Design review: a minibinder for the AbiEi antitoxin N-terminal domain-containing protein

The target is a bacterial protein annotated as a transcriptional regulator containing an AbiEi antitoxin N-terminal domain. The chain used here may be a single domain of it.

Target sequence: MNFTASSILPENLGLISYEEKNYSVNISAPERAFLECLHLAPEKLDLVECYQVMEALTTLRPKLLQSLLEQCGSIKVTRLFLYMADKAGHDWYKHLDQSKFDIGKGSRTITQGGVYVPEFQIIVPVELVTL

The starting binder is a helical minibinder of 86 residues: DEEKRRRLVAILERAKEFVPDRDAELSEEQARDLSRFLDREAREFLRDGRYTKSDVIQILLSVAASIGRVGDAAAATLRLYRRLSN

In silico complex, binder last:
């Protein structure tokens, strides 16, 4: 069983391994951890709050993000990540090769009664769009 | 950075004390206790002077994800971010 339990990400990618004398632990790197946040949204985490966390993530590693997103099994998470990263305007975002990501087809309703964002074909809360 | 990794693991181990089982929902009191712990640790990192607000948010996010409580810890992380912003 995977203790960082994400059905959308590879078991071994984006983990920091630490070994002590008789103990070992895997720690989710921030890149992986943020994708796990988006996996829980919107049901368990508010999308505006997720975006505000994204705004703070100024130093994520583009090579690791590339690998995680290329292997991400959730179209929702991938589109939300790209939308939020583009909106935040971080330098690392510019280094991602988006042609390698599976963004699926058609629009995706993330939030009922939201606003359509054409560039990423998602429907999200107006509060997120107006930020 | 081996010192950063040691601190991260130490925080993770202590954070587990606030989470009885990773699959059990936290009570409101347990979630508040976890949040207060994470807030205190974040302040310690900032006091060190070697870490930016972004570094600290990344550390907290990693700990929260590693204990399976990203949802519970996201609010604490956001409140910390807001307090540390102008």
């Amino acid at each position: 069983m995977n203790f960082t339990a994400s059905s959308i990400l590879p078991e071994n990618l984006g983990l920091i391994s630490y070994e002590e004398k008789n103990y070992s632990v895997n720690i989710s790197a921030p890149e992986r951890a943020f994708l796990e946040c988006l996996h829980l949204a919107p049901e368990k985490l508010d999308l505006v709050e997720c975006y505000q966390v994204m705004e703070a993530l100024t130093t994520l590693r583009p090579k690791l993000l590339q690998s995680l997103l290329e292997q991400c099994g959730s179209i929702k998470v991938t589109r939300l990540f790209l939308y939020m990263a583009d909106k935040a305007g971080h330098d690392w975002y510019k280094h991602l090769d988006q042609s390698k990501f599976d963004i699926g087809k058609g629009s995706r309703t993330i939030t009922q009664g939201g606003v359509y964002v054409p560039e990423f074909q998602i429907i999200v809360p107006v509060e997120l769009v107006t930020l | 950075d081996e010192e950063k990794r040691r601190r991260l693991v130490a925080i993770l181990e202590r954070a587990k004390e606030f989470v009885p089982d990773r699959d059990a929902e936290l009570s409101e009191e347990q979630a508040r206790d976890l949040s207060r712990f994470l807030d205190r640790e974040a302040r310690e990192f900032l006091r060190d002077g070697r870490y930016t607000k972004s570094d600290v948010i990344q550390i907290l996010l990693s700990v929260a994800a590693s204990i399976g409580r990203v949802g519970d810890a996201a609010a604490a992380t956001l409140r910390l971010y807001r307090r540390l912003s102008n």

The site spans strands and helices. The target's strands present Y18, V25 and I27 to binder helix 1. Binder helix 3 lies across a largely nonpolar surface formed by target P30, A33, F34, A56 and L57, with hydrogen bonds to target S28, T58 and T59 around it. The following loop and helix 4 reach target C37, L40, L45, E49 and Q52.

All structures and outcomes here come from computation, and none has been measured in an experiment. Each design is made from, and compared with, the best one so far, called the reference. Residues belong to the binder unless marked as the target's.

1. The R22K+A65P variant is predicted to bind less tightly than the reference, the starting binder. A65 in helix 3 rests against target A33, and proline keeps that contact while also reaching target S28 and E36. In a loop, R22 grazes target F3, whereas lysine has no lasting partner. Elsewhere, L8 leaves target I27 and S54 loses its hydrogen bond to the backbone of target T58. Proline lacks the amide hydrogen a helix relies on and may distort helix 3, though its effect cannot be separated from that of R22K. Neither replacement is kept.

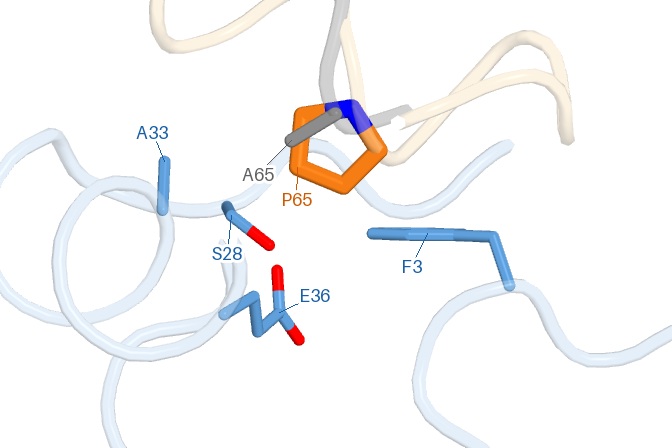
A65P with target F3, S28, A33 and E36; in the close-ups, the old side chain is gray, the new one orange and the target's residues blue. In every panel, a dashed line is a polar contact in that particular model; only those that persist from model to model count as bonds in the text.

2. With Q58Y, the modelled interaction is severely undermined. Q58 in helix 3 lies against target P30 and forms a hydrogen bond with target T59. The tyrosine variant cannot be placed reliably on the target, so it offers no new contacts to read. A rigid aromatic ring is probably too bulky for a spot that accommodates a slender, flexible amide. The reference stands.

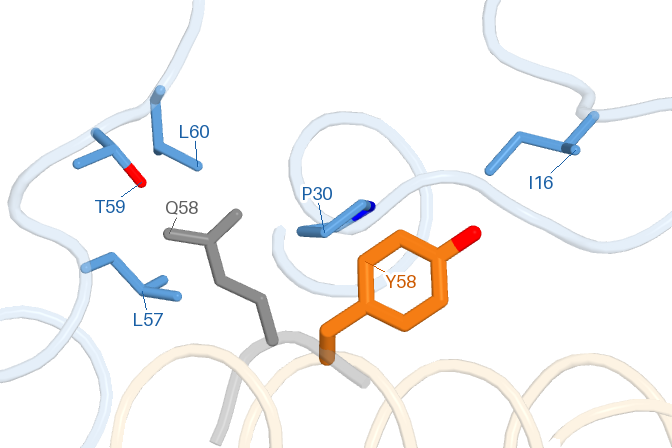
Q58Y with target I16, P30, L57, T59 and L60.

3. If the binder takes on E2V+L78F, its engagement with the target is expected to be preserved. E2 only brushes target Y18, and valine makes no consistent contact. In helix 4, L78 meets target E49 and Q52, while phenylalanine meets target C37, L45, E49 and V53. S66 meanwhile loses touch with target I27. The ring finds a more hydrophobic set of neighbors, yet the pair brings no net advantage and is not carried forward.

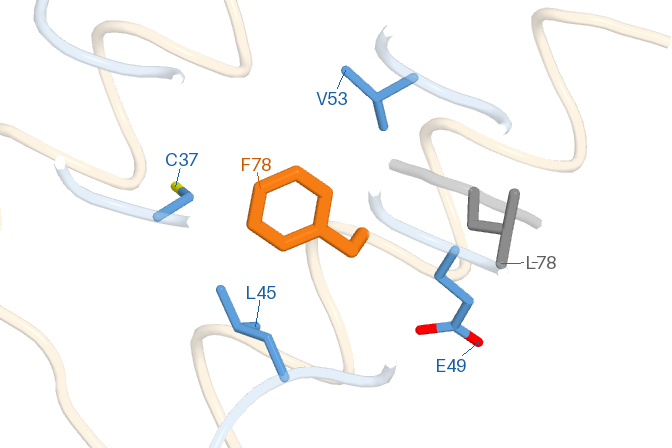
L78F, with the old binder laid onto the new pose, beside target C37, L45, E49 and V53.

4. In this binder, R5V+A75F boosts predicted binding. R5 in helix 1 lies against target Y18 and donates a hydrogen bond to the backbone of target S17. Valine gives up that bond but contacts target I16 as well as Y18. In helix 4, A75 has no regular partner, whereas phenylalanine reaches target L45 and E49. V9 also gains target Y23, although S54 and S66 each lose some contact. Added nonpolar burial on both sides of the site is a plausible cause, and either replacement could supply most of it. This design becomes the reference.

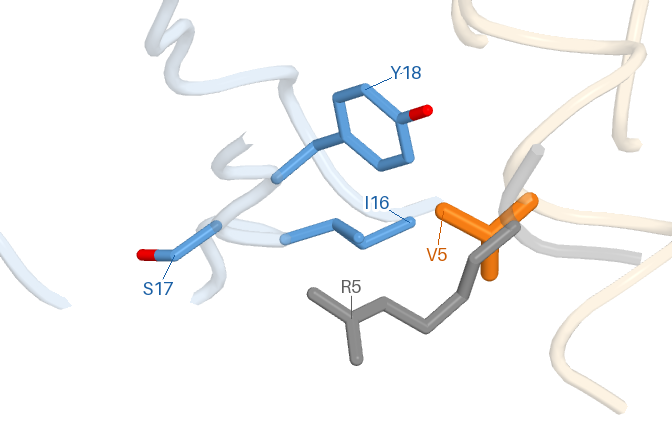
R5V with target I16, S17 and Y18.

5. If you make L8Q+V9A, computed binding stays put. Both positions are in helix 1, facing the target's strands. Glutamine still lies against target I27, presumably using its methylene groups where leucine used its branched chain. Alanine keeps target Y18 but no longer reaches target Y23 or V25, and E13 loses its hydrogen bond to target Y23. New contacts from L12 to target V25 and from Q58 to target L57 may offset those losses. The reference is unchanged.

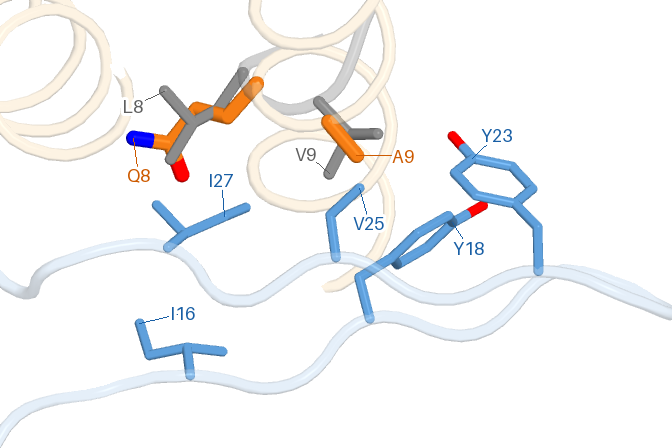
V9A and L8Q with target I16, Y18, Y23, V25 and I27.

6. The V70L+G71D variant is predicted to bind more tightly than the reference. Both residues sit in the loop between helices 3 and 4. V70 contacts target C37 and L45 in the reference, and the longer leucine covers target E36, C37 and L40. G71 skims target L45, and aspartate skims target K44 and L45. Leucine may fit this helical surface better, and a negative charge near target K44 may help, although no salt bridge appears. The two effects are not separated, and both replacements enter the new reference.

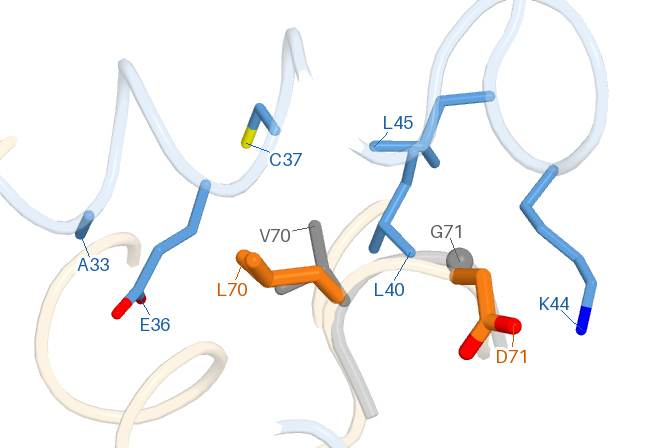
V70L and G71D with target A33, E36, C37, L40, K44 and L45.

7. Due to I57P+L61Y, the modelled interaction is badly undermined. These helix 3 positions occupy the nonpolar middle of the site, I57 against target A56 and L61 among target P30, A33, F34 and L57. No trustworthy bound arrangement emerges for the variant. Proline could disrupt the helix, and tyrosine could force a large ring and a hydroxyl into a space suited to leucine. Either might be enough, and both are dropped.

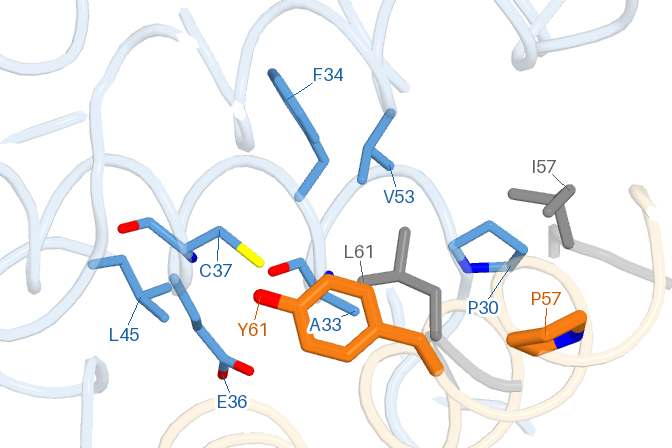
L61Y and I57P, with the variant laid onto the earlier design's pose, among target P30, A33, F34, E36, C37, L45 and V53.

8. If the binder takes on L8K+Q58D+R79M, its engagement is expected to be greatly impaired. Lysine at position 8 retains the contact with target I27. Aspartate at 58 stays against target P30 but lacks the hydrogen bond to target T59, probably because it is shorter than glutamine. In helix 4, R79 forms a salt bridge with target E49, whereas neutral methionine holds no stable contact. E13 also parts from target Y23. The lost polar interactions are likely contributors, but the cost cannot be divided among the three replacements. The reference stands.

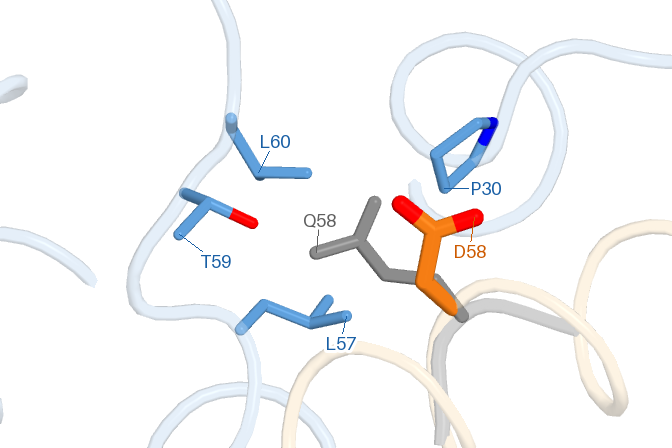
Q58D with target P30, L57, T59 and L60.

9. In this binder, V9A+S35T+A42G boosts computed binding. As in design 5, alanine at position 9 keeps target Y18 and gives up target Y23 and V25, L12 picks up target V25, and E13 loses its hydrogen bond to target Y23. In addition, V19 now meets target F3 and Q58 meets target L60. Positions 35 and 42 in helix 2 have no sustained contact with the target before or after. The contacts do not clearly explain the gain, which may reflect a small shift in how the helices settle. V9A also belongs to a neutral pair in design 5, so it cannot be singled out. All three replacements are carried forward.

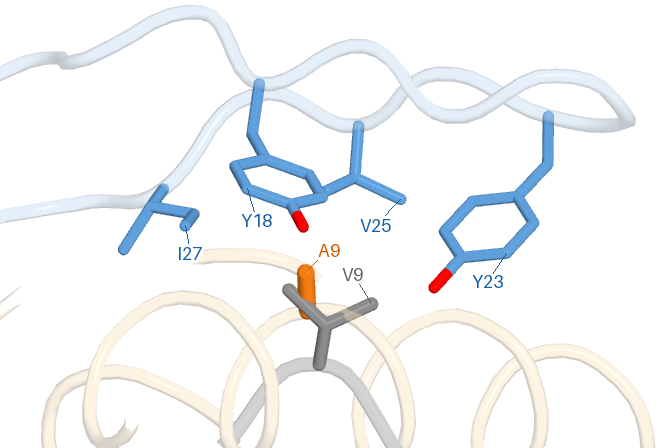
V9A with target Y18, Y23, V25 and I27.

10. If you make E13P+E25Q+I57L, predicted binding holds about level. Proline at 13 in helix 1 touches target Y23 as glutamate does, and loop position 25 stays out of the interface. In helix 3, leucine extends the contact of position 57 from target A56 to target V53 and L57 as well. K16 takes over from V19 against target F3, while L12 loses target I27. Gains and losses may cancel, and proline appears tolerable at 13 in this combination. None of the replacements is kept.

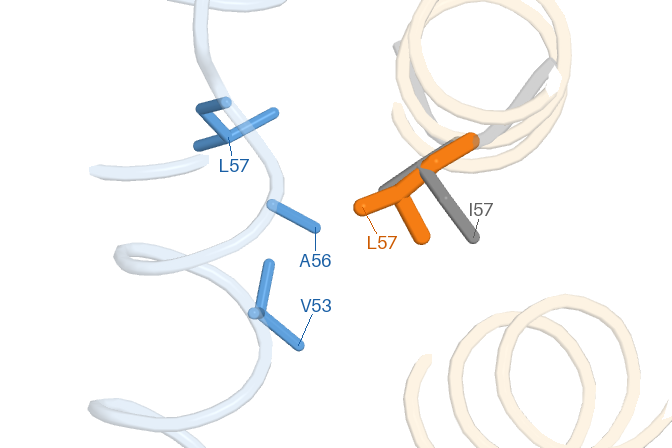
Binder I57L with target V53, A56 and L57.

11. The S66H variant is predicted to bind far less tightly than the reference. S66 in helix 3 forms a hydrogen bond with the backbone of target S28. Histidine bonds to the backbone of target N26 instead. L12 loses target V25 and V19 loses target F3, though V5 gains target I16. The likely reading is that a small hydroxyl lets the helix sit close to the strand, and that an imidazole ring disturbs this fit even when it finds another partner. Serine stays.

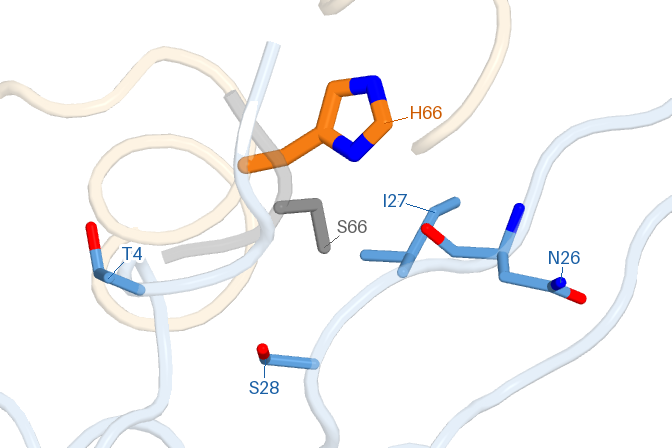
S66H with target T4, N26, I27 and S28.

12. With L61M+L78A, the modelled interaction is undermined. L61 contacts target V53 and L57 in the reference, while methionine spreads over target A33, F34, C37 and V53. L78 rests on target E49 and Q52, but alanine only grazes those residues and target V53. The contacts of L12 with target I27 and V19 with target F3 also disappear. Alanine may leave a gap beneath helix 4, and flexible methionine may fit less firmly despite its wider reach. The pair does not show which matters more, and the reference is retained.

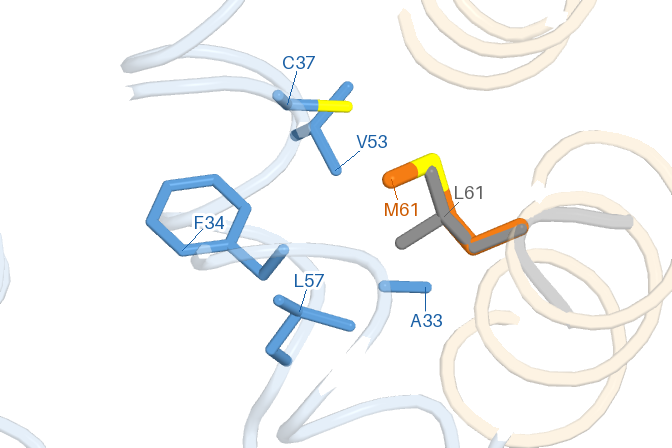
L61M with target A33, F34, C37, V53 and L57.

13. If the binder takes on K4M, its engagement is expected to be enhanced. Neither lysine nor methionine at this helix 1 position makes a persistent contact with the target, so direct contacts do not explain the result. The differences lie elsewhere: V5 meets target I16, Q58 adds a hydrogen bond to the backbone of target T59, and R82 forms one with target Q52. An indirect effect on the binder's shape or seating is possible. This design becomes the reference.

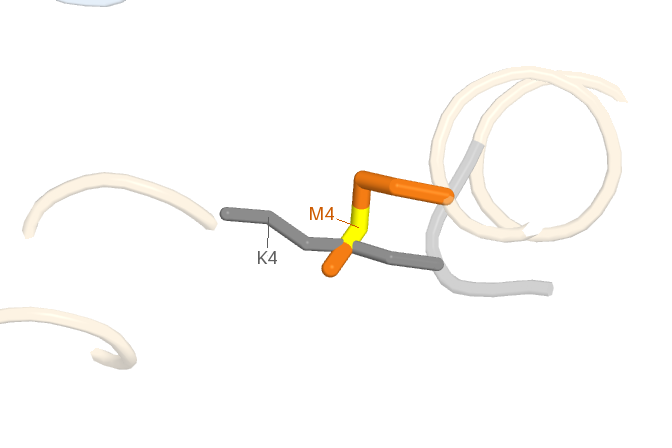
K4M, with no target residue close enough to be drawn.

14. In this binder, Q58E reduces predicted binding. Q58 lies among target P30, L57 and L60 and bonds to both the side chain and the backbone of target T59. Glutamate keeps target P30, L60 and the side-chain bond, but loses the backbone bond and target L57. The two residues are nearly the same size, which points to chemistry: a carboxylate cannot donate a hydrogen bond and is costlier to bury than an amide. Together with the tyrosine and aspartate designs, this suggests that both shape and neutrality matter here. Glutamine stays.

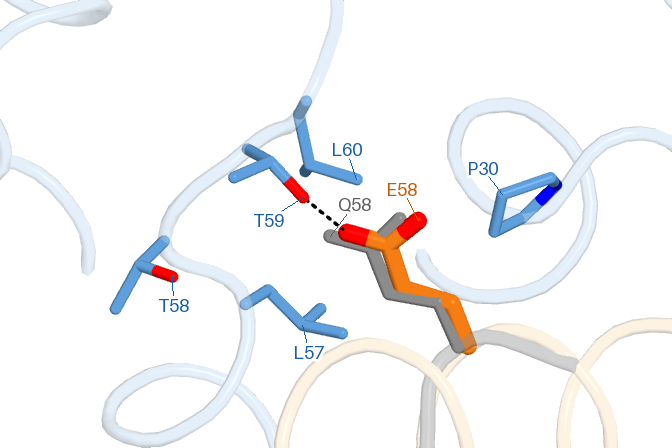
Q58E with target P30, L57, T58, T59 and L60.

15. If you make L8A, computed binding goes down. Leucine rests on target I27, and alanine no longer holds that contact. V5 also leaves target I16, and the hydrogen bonds from R22 to the backbone of target N2 and from Q58 to the backbone of target T59 are lost. Since glutamine keeps target I27 in the neutral design 5, position 8 seems to need reach more than strict hydrophobicity. The replacement is not kept.

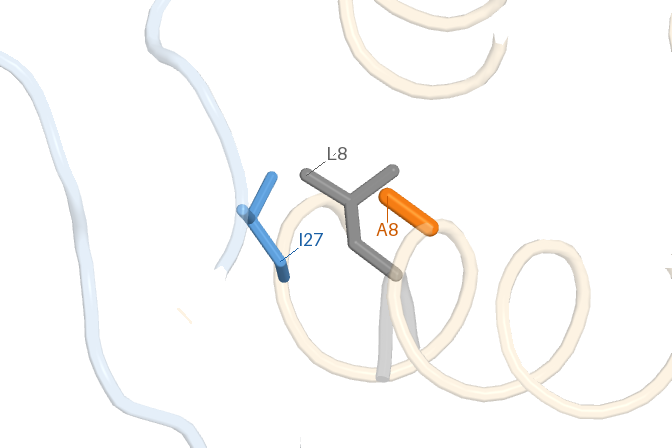
L8A with target I27.

16. The L8A+E13Q variant is predicted to bind less tightly than the reference. Alanine again falls short of target I27, while glutamine at 13 lies against target Y23 just as glutamate does. L12 also loses target I27 and R22 detaches from target N2 and F3, although L78 gains target Q52. L8A is unfavorable alone, so it probably accounts for the decline, and E13Q does not rescue it. The reference stands.

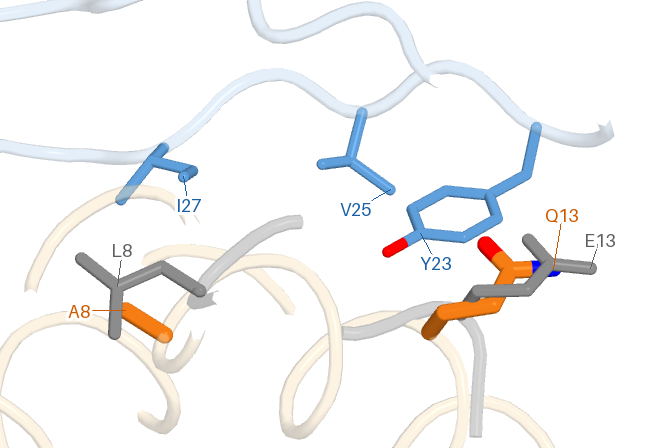
E13Q and L8A with target Y23, V25 and I27.

The best binder overall is design 13, which carries K4M+R5V+V9A+S35T+A42G+V70L+G71D+A75F. It is predicted to bind far better than the starting binder, and its interface is modelled with confidence.

Final sequence: DEEMVRRLAAILERAKEFVPDRDAELSEEQARDLTRFLDREGREFLRDGRYTKSDVIQILLSVAASIGRLDDAAFATLRLYRRLSN

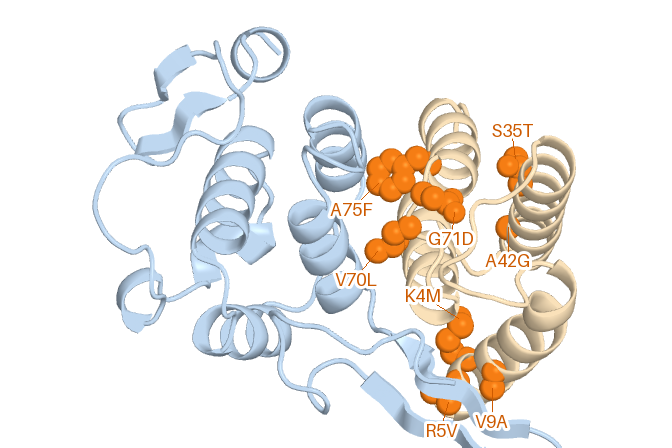
The whole final complex, with the target pale blue, the binder pale orange and the side chains that differ from the start as orange spheres.

The predictions favor a binder built around an intact helix 3, with aliphatic side chains at 57 and 61 and alanine at 65 covering target A33, F34, A56 and L57. Small or slender polar residues surround that center: S54 bonding to target A56 and T58, a neutral glutamine at 58 for target T59, and serines at 62 and 66 for the backbone of target S28. Of these, Q58 and S66 have the firmest support because each is tested alone, while S54 and S62 are never varied.

On the strand side, the predictions favor a side chain at 8 long enough to reach target I27, with V5, A9 and L12 covering target I16, Y18 and V25. On the helical side, the best design sets L70 against target E36, C37 and L40, the ring of F75 among target C37, L45, E49, C50 and V53, and L78 against target V53. R79 and R82 supply polar partners for target E49 and Q52. The replacements at 5, 9, 70 and 75 arrive in combinations, so their individual worth is uncertain, and K4M shows that a position outside the interface can also matter.

The predictions argue against tyrosine or an acid at 58, histidine at 66 and alanine at 8. With less certainty, because the evidence comes from combined replacements, they also disfavor proline in helix 3, tyrosine or methionine at 61, alanine at 78 and removal of the positive charge at 79.